How does a binder hold a surface where long, charged side chains sit beside small hydrophobic ones and exposed backbone? That is the problem at this site on a carboxypeptidase regulatory-like domain-containing protein from Natrialbaceae, and the binder facing it is a nanobody. Nothing here has been measured: structures and outcomes alike are computed predictions.

The target sequence, possibly one domain of the protein: MRVVRSLTLEAATTEATVGDPVTVRVTDDFGRPIEGAVVTSESITAWTDERGRCQITFHTPGFRTLKAARSPGERVAYRSARATLRVVPEGRVPLARRIG

The starting nanobody, numbered sequentially along the chain: DVQLVESGGGLVQPGGSLRLSCAASGFTSSLNEMGWFRQAPGKEREFIGSIDVADDEAFYAVSEKGRFTISRDNSKNTLYLQMNSLRPEDTAVYYCAAKGGKNDYDWTYWGQGTLVTVSS

A model of the two together, with the target as the first chain:
């Protein structure tokens, strides 16, 4: 029997820009970084390293869904996670910079 | 051997701002990560975001809508949470937490919490 852990999607930004890499981290429900998780969005795929981190670069603006999943281990299975990240167009100064 | 003390909570009107502080004391050189959680009455504890102490890289729950900013003052061993555009649903006890020690994957250290009430 495997113990089930939930995955959590974390990001270094609350808003991404087309063309700029975003660092994403995957942890479990105890805060442990999860190596070997796959993070997908659209046709983009990235795998987390030993610190639970990967980079994703978006090619289109809009609200983009990130999905994280991990193959089960000998004693642990993982419940996948989804979250939505706002992606803004490339090529101009973001309005957030001008406001704050 | 690490103590975390939150401060800065209180009553604030909707739309207002508040800055929470978390002072760390004791064997703070062992800390690897510091972060913020909150718990509203009757709800599960919710991760807000954290800072990796080694490189000062902040991570936020992807569901976080960008109204909160985490920062750290290494010279004072102090973690901050800047909260803007506060809404009544942000009413909660806010907790500072830290990872450290030999097996430092878990949130081992916790403060007692500081209450934030958003109400007119």
């Amino acid at each position: 029997m495997r113990v089930v852990r939930s995955l959590t999607l974390e990001a270094a930004t609350t808003e991404a820009t087309v063309g700029d890499p975003v660092t994403v981290r995957v942890t479990d429900d105890f805060g442990r970084p999860i190596e070997g998780a796959v993070v997908t969005s659209e046709s983009i795929t990235a795998w987390t390293d030993e610190r639970g981190r990967c980079q994703i670069t978006f090619h289109t603006p809009g609200f983009r869904t990130l999905k994280a999943a991990r193959s089960p281990g000998e004693r642990v299975a993982y419940r996948s996670a989804r979250a939505t990240l706002r992606v803004v167009p490339e090529g101009r100064v973001p309005l957030a910079r001008r406001i704050g | 051997d690490v103590q975390l003390v939150e401060s800065g909570g209180g009553l604030v009107q909707p739309g207002g701002s508040l800055r929470l502080s978390c002072a760390a004391s004791g064997f703070t050189s062992s800390l690897n990560e510091m972060g913020w959680f909150r718990q509203a009455p009757g709800k599960e504890r919710e991760f807000i975001g954290s800072i990796d102490v080694a490189d000062d890289e902040a991570f936020y729950a992807v569901s976080e809508k960008g109204r909160f900013t985490i920062s750290r003052d290494n010279s004072k061993n102090t973690l901050y949470l800047q909260m803007n555009s506060l809404r009544p649903e942000d009413t909660a006890v806010y907790y500072c937490a830290a990872k450290g020690g030999k097996n430092d994957y878990d949130w081992t250290y916790w403060g007692q919490g500081t209450l934030v009430t958003v109400s007119s």

At the start, acidic side chains in the nanobody's three binding loops, CDR1 to CDR3, pair with target arginines, while its framework residues Tyr60 and Val62 make backbone hydrogen bonds to a target strand. This is the first running best, and each design is built from and compared with the running best of the moment.

The first design changes aspartate 55 to serine, phenylalanine 59 to leucine and aspartate 106 to glutamate, and shows reduced predicted binding. In the running best, CDR2's Asp55 pairs with target Arg51 and Arg53, CDR3's Asp106 pairs with target Arg32, and CDR2's Phe59 lies across the target's strands. The variant cannot be placed reliably, and no one change can be blamed.

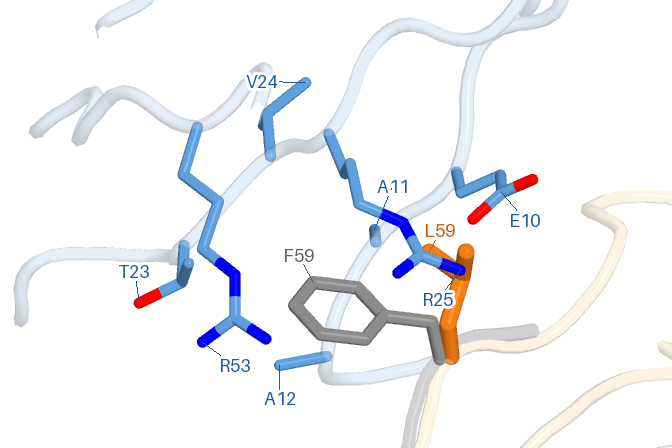
Phenylalanine 59 to leucine, overlaid on the earlier pose, with the old side chain gray, the new one orange and target residues including Glu10, Arg25 and Arg53 blue. Throughout, dashed lines are the polar contacts of just the one model drawn; the text counts only contacts that most of the models share.

For glutamate 33 to methionine, aspartate 52 to glutamine and alanine 58 to phenylalanine, the predicted call is worse. The binder gives up the charges that tie Glu33 to target Arg25 and Asp52 to target Arg51 and Arg53, and adds bulk where Ala58 grazes target Ala11 and Ala12. Either could explain why no dependable pose emerges.

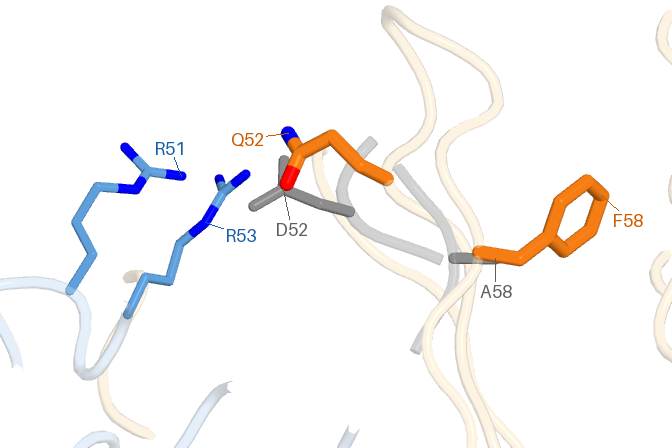
Aspartate 52 to glutamine and alanine 58 to phenylalanine, with target Arg51 and Arg53.

The computed outcome of glutamate 33 to alanine is a loss. Alanine's methyl group cannot replace the salt bridge from CDR1 to target Arg25, and the binder's placement becomes uncertain. Because this change stands alone, it suggests that the carboxylate helps anchor the complex.

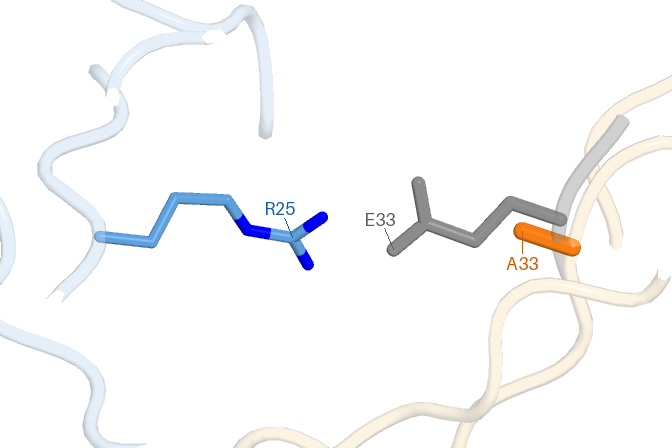
Glutamate 33 to alanine, with target Arg25.

Introduced into CDR2, glutamate 57 to isoleucine gives an improved predicted affinity. A salt bridge with target Arg53 gives way to light contact with that arginine and target Ala12. Such thin contacts do not explain the gain, though removing a charge near the binder's Asp52 and Asp55 might ease repulsion within the loop. This becomes the running best.

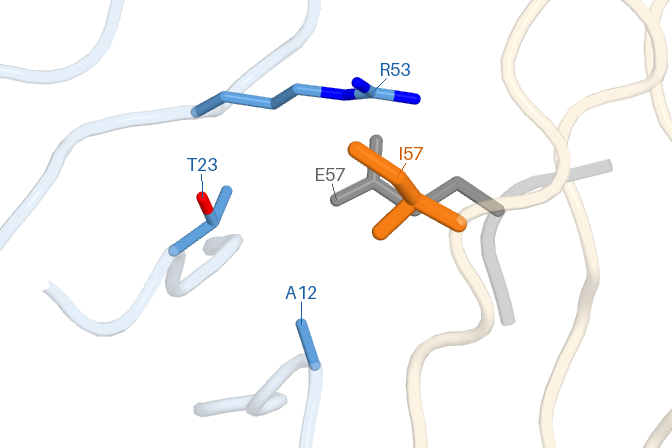
Glutamate 57 to isoleucine, with target Ala12, Thr23 and Arg53.

The glutamate 33 to tryptophan variant shows greatly reduced binding in the prediction. A large neutral ring replaces the partner of target Arg25, and the binder finds no convincing position. With both a small and a large replacement losing, the missing negative charge is the likely common cause.

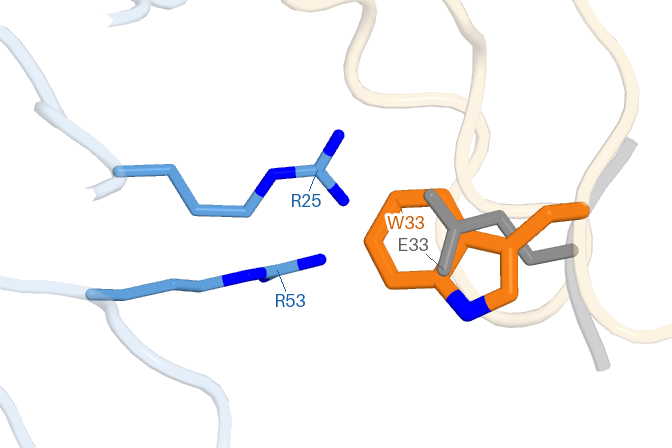
Glutamate 33 to tryptophan, with target Arg25 and Arg53.

With aspartate 52 to glutamine, isoleucine 57 to aspartate and phenylalanine 59 to glutamate, the computed verdict is far worse. CDR2 loses Asp52's pairing with target Arg51 and Arg53, and an acid replaces the ring that rests against target Glu10, possibly repelling it. The docking is unresolved, so a more negative loop is apparently not enough, even among arginines.

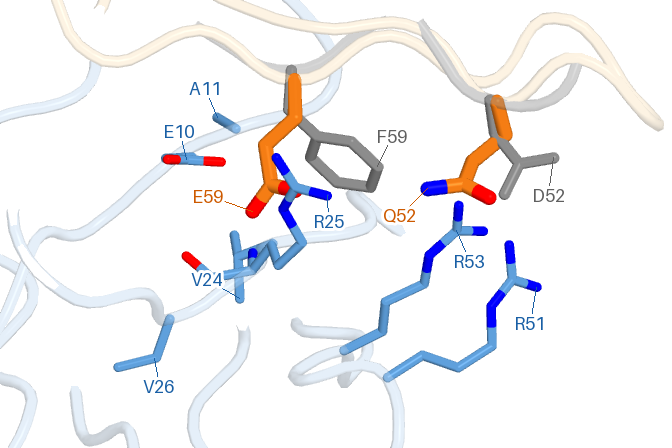
Phenylalanine 59 to glutamate and aspartate 52 to glutamine, overlaid on the earlier pose, with target residues including Glu10, Arg25, Arg51 and Arg53.

The modelled result of serine 50 to arginine, phenylalanine 59 to valine and lysine 99 to serine is a large loss. Beforehand, binder Ser50 hydrogen bonds to target Arg25, and binder Lys99 to the backbone of target Gly31. Removing the lysine takes one positive charge away from target Arg25, but the new arginine probably brings another, and valine covers less than a ring. No trustworthy pose remains to separate these effects.

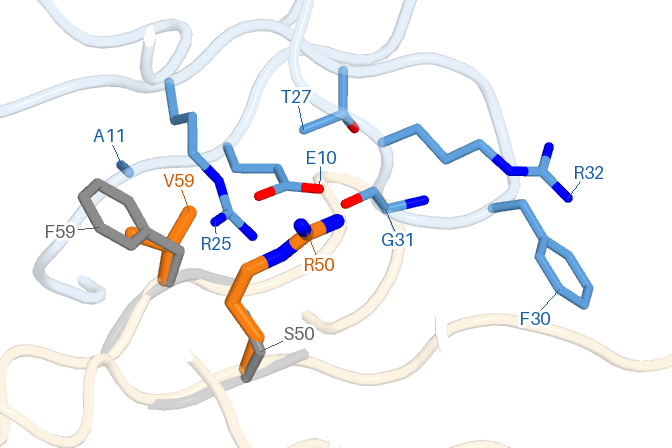
Phenylalanine 59 to valine and serine 50 to arginine, overlaid on the earlier pose, with target residues including Glu10, Arg25 and Phe30.

Together, phenylalanine 59 to histidine, tyrosine 105 to leucine and tryptophan 107 to phenylalanine give a severely compromised predicted affinity. In the running best's CDR3, Tyr105 lies against target Arg32 and Pro33 and hydrogen bonds to target Arg5, while Trp107 bonds to the backbone of target Phe30. Neither new CDR3 side chain can hydrogen bond, position 59 turns more polar, and the complex is left ill defined.

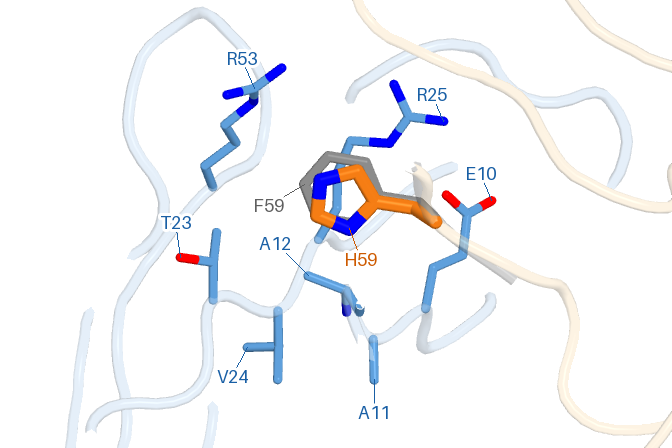
Phenylalanine 59 to histidine, overlaid on the earlier pose, with target residues including Glu10, Thr23 and Arg25.

The variant with serine 50 to leucine, aspartate 55 to arginine and tryptophan 107 to glutamine shows much weaker predicted binding. Leucine lacks the hydroxyl that meets target Arg25, glutamine offers target Phe30 no ring, and position 55 now carries the same charge as its former partner, target Arg53. Any of these could account for the uncertain placement.

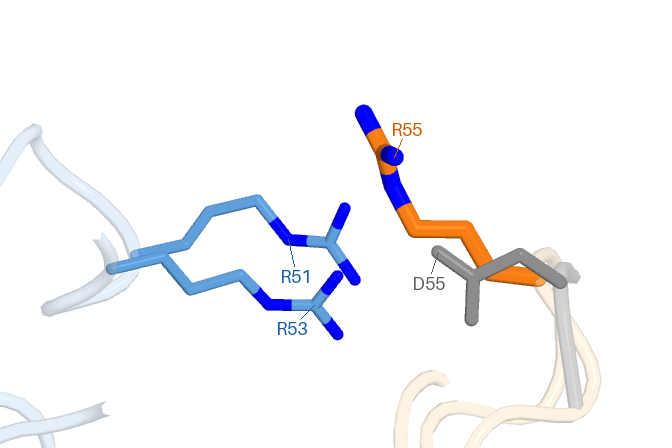
Aspartate 55 to arginine, overlaid on the earlier pose, with target Arg51 and Arg53.

For asparagine 32 to serine, alanine 54 to glycine and lysine 102 to serine, the predicted call is better. These positions, one in each loop, make no lasting target contact before or after. Elsewhere, framework Arg45 comes against target Phe30 and Tyr60 gains a backbone hydrogen bond to target Glu10, while binder Phe59 and Val62 lose some packing. The benefit is presumably indirect, perhaps through loop shape. All three changes carry forward.

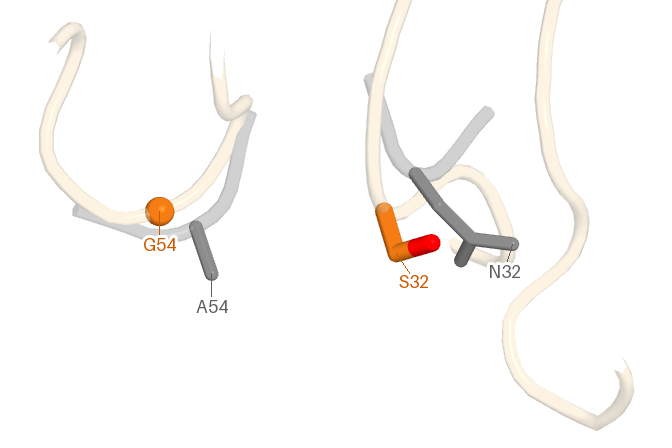
Asparagine 32 to serine and alanine 54 to glycine, with no target residue near enough to draw.

The computed outcome of alanine 58 to threonine, lysine 99 to isoleucine and tyrosine 105 to arginine is a large loss. Binder Ile99 touches target Pro33 instead of bonding to target Gly31. Position 105 trades its packing against target Arg32 and Pro33 for a salt bridge with target Glu35, and position 58 stays out of steady contact. The new interactions seem a poor substitute for the old.

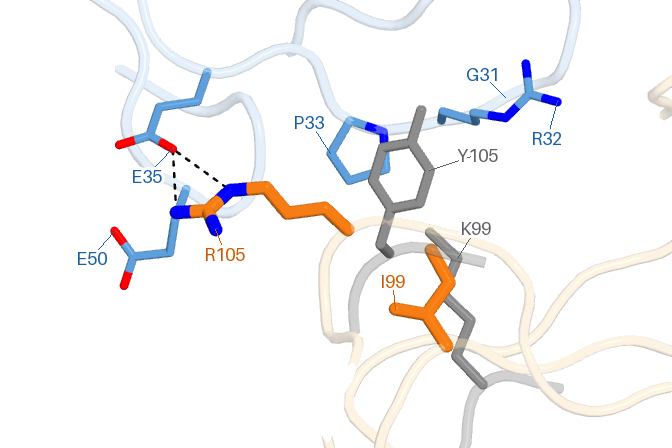
Tyrosine 105 to arginine and lysine 99 to isoleucine, with target residues including Gly31, Pro33 and Glu35.

Changing aspartate 52 to asparagine, phenylalanine 59 to asparagine and tyrosine 105 to alanine gives a far lower expected affinity. This neutralizes a partner of target Arg53 and strips away rings that cover the target's strands and its Arg32 and Pro33. No reliable pose survives, plausibly because separate parts of the interface weaken at once.

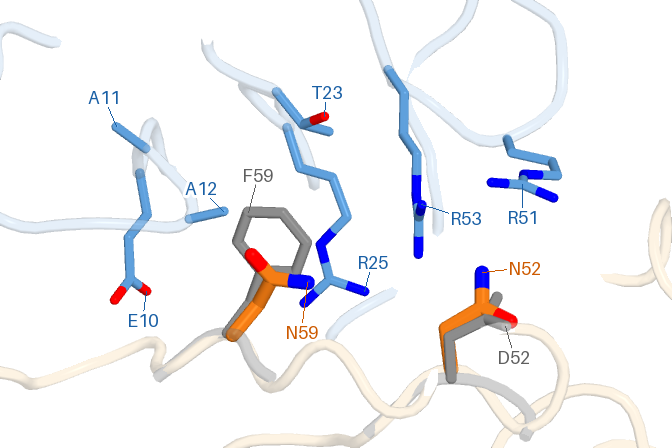
Phenylalanine 59 to asparagine and aspartate 52 to asparagine, overlaid on the earlier pose, with target residues including Glu10, Arg25 and Arg53.

The design with serine 50 to arginine, aspartate 55 to asparagine and tyrosine 105 to phenylalanine shows sharply reduced predicted binding. Position 105 keeps a ring, but the binder loses a salt bridge to target Arg53 and puts a positive charge where serine met target Arg25. Electrostatics is a reasonable suspect, though the pose is too uncertain to tell.

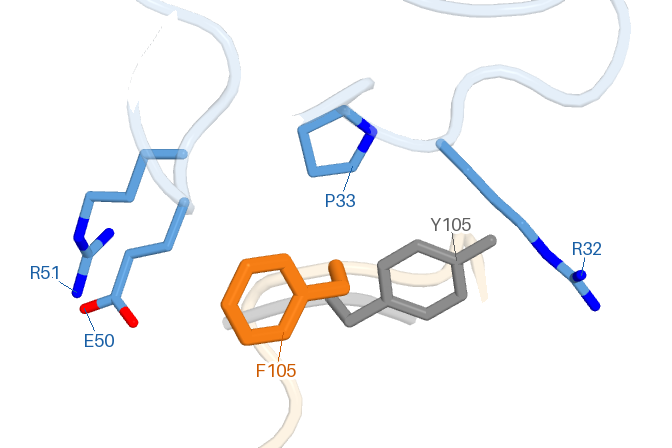
Tyrosine 105 to phenylalanine, with target Arg32, Pro33, Glu50 and Arg51.

With serine 50 to glycine, isoleucine 57 to valine and tyrosine 105 to phenylalanine, the modelled verdict is worse. Binder Phe105 still covers target Arg32 and Pro33, and Val57 still brushes target Ala12 and Arg53, but glycine drops the hydrogen bond to target Arg25. That may be the cost, although the pose also shifts, drawing framework Phe37, Arg45 and Phe47 off target Phe30.

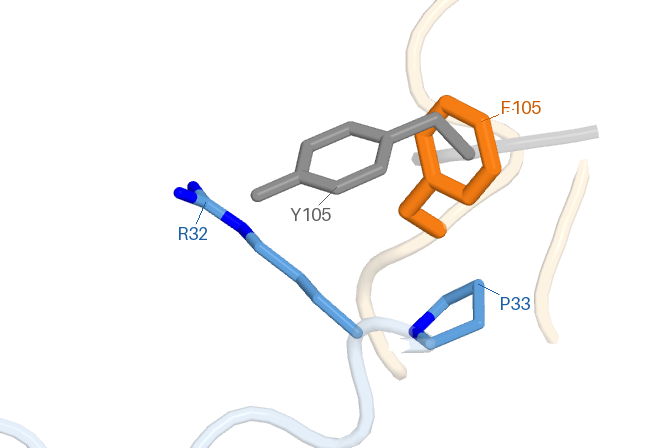
Tyrosine 105 to phenylalanine, with target Arg32 and Pro33.

The predicted effect of tryptophan 107 to tyrosine on engagement of the target is a loss. Tyrosine settles against target Gly31 without keeping the hydrogen bond to the backbone of target Phe30. The framework again slides off that phenylalanine, and new contacts, such as binder Phe47 with target Glu10, apparently do not compensate.

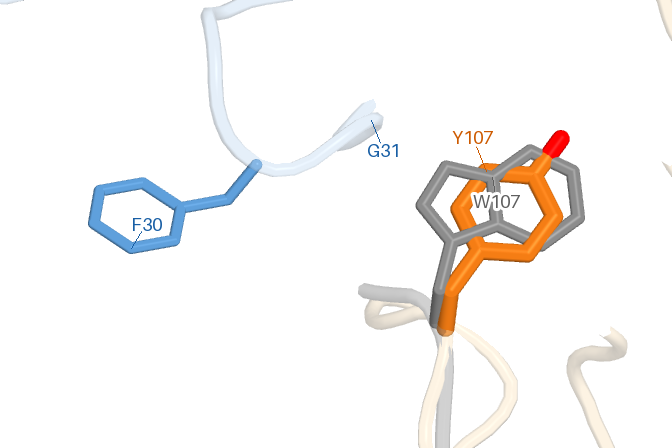
Tryptophan 107 to tyrosine, with the old binder overlaid on the new pose beside target Phe30 and Gly31.

Introduced together, valine 53 to serine, lysine 99 to isoleucine and glycine 100 to serine give a heavily compromised predicted affinity. Of these binder residues, only Lys99 has a lasting contact, its hydrogen bond to the backbone of target Gly31. Isoleucine's side chain cannot make that bond, and replacing the neighboring glycine may restrict CDR3. Either might be why the variant has no clear placement.

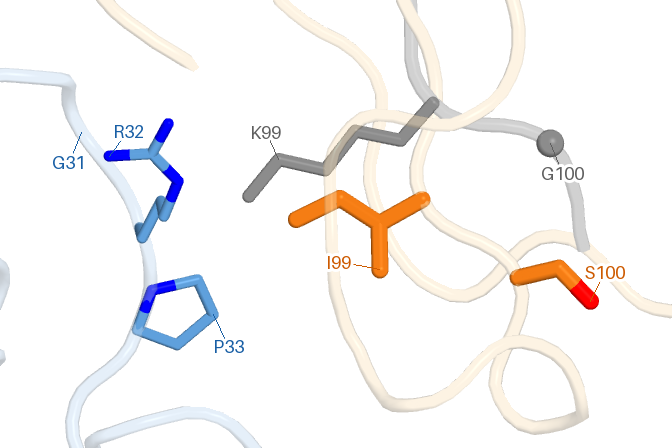
Lysine 99 to isoleucine and glycine 100 to serine, with target Gly31, Arg32 and Pro33.

The variant with isoleucine 57 to glutamate, aspartate 106 to glycine and tryptophan 107 to tyrosine shows improved predicted binding. Binder Glu57 regains its salt bridge with target Arg53, while Gly106 gives up the one with target Arg32. The framework leaves target Phe30 here too, but Tyr107 now bonds to it backbone to backbone, besides resting on target Gly31. Since the tyrosine loses alone, context matters: glycine may let CDR3 bend into place, or the restored glutamate may suit the shifted pose. This becomes the running best.

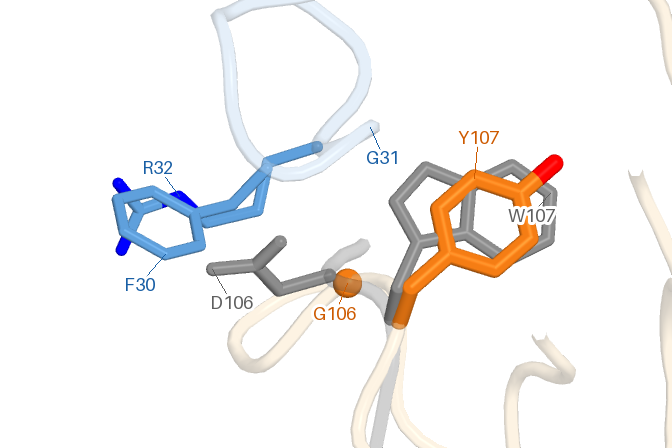
Tryptophan 107 to tyrosine and aspartate 106 to glycine, with the old binder overlaid on the new pose beside target Phe30, Gly31 and Arg32.

For phenylalanine 59 to isoleucine, the computed call is far worse. The ring spans target Glu10, Ala11, Ala12, Thr23, Arg25 and Arg53, whereas isoleucine reaches only Glu10 and Ala11. As the pose shifts, binder Ser50 lets go of target Arg25, Glu57 of target Arg53 and Tyr60 of target Thr14. Hydrophobicity alone seems insufficient: the broad, flat ring probably also holds its neighbors in position.

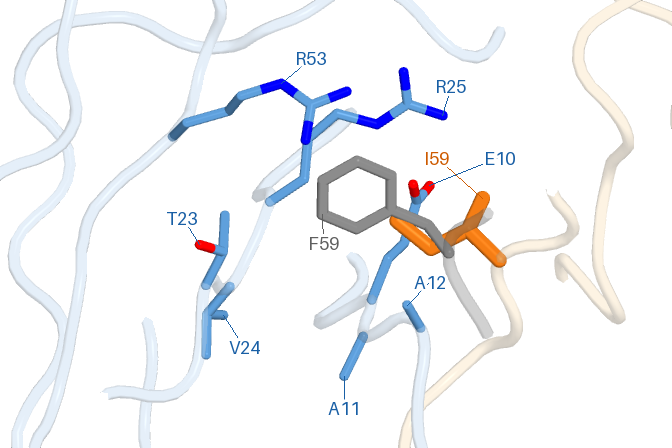
Phenylalanine 59 to isoleucine, with target residues including Glu10, Ala11, Arg25 and Arg53.

The overall best carries asparagine 32 to serine, alanine 54 to glycine, lysine 102 to serine, aspartate 106 to glycine and tryptophan 107 to tyrosine, with position 57 back at its original glutamate. It is predicted to be far better than the start, and its interface is confidently modelled.

Its sequence: DVQLVESGGGLVQPGGSLRLSCAASGFTSSLSEMGWFRQAPGKEREFIGSIDVGDDEAFYAVSEKGRFTISRDNSKNTLYLQMNSLRPEDTAVYYCAAKGGSNDYGYTYWGQGTLVTVSS

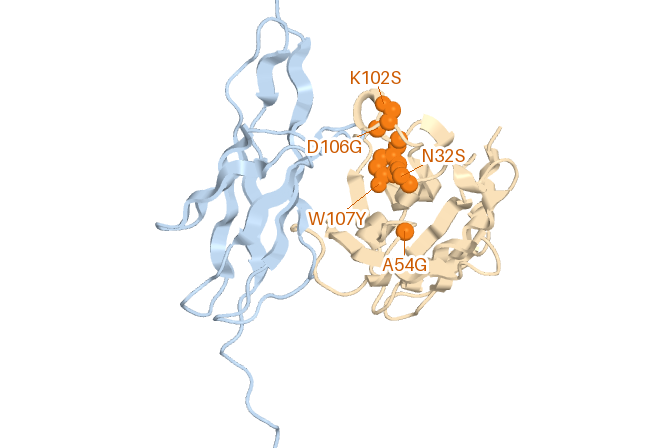
The whole final complex, with the target pale blue, the binder pale orange and side chains that differ from the start as orange spheres.

What does this target want from a binder? The predictions most clearly favor an acid at binder position 33, facing target Arg25, and a nonpolar aromatic ring at 59, lying across the target's strands. Grouped changes also point, less firmly, to a small hydroxyl side chain at 50 and a lysine at 99 that reaches the backbone of target Gly31. Framework Tyr60 and Val62 pair with a target strand, though neither is varied. Other preferences depend on context: isoleucine and glutamate each appear at 57 in an improved design, and tyrosine at 107 comes out ahead only alongside binder Gly106 and Glu57.

The predictions disfavor neutralizing position 33 or replacing the phenylalanine at 59, and designs with arginine at 50 or 55, beside the target's own arginines, fare poorly. Salt bridges alone are an unreliable guide here, since the modelled interface can improve while giving one up and worsen while gaining one.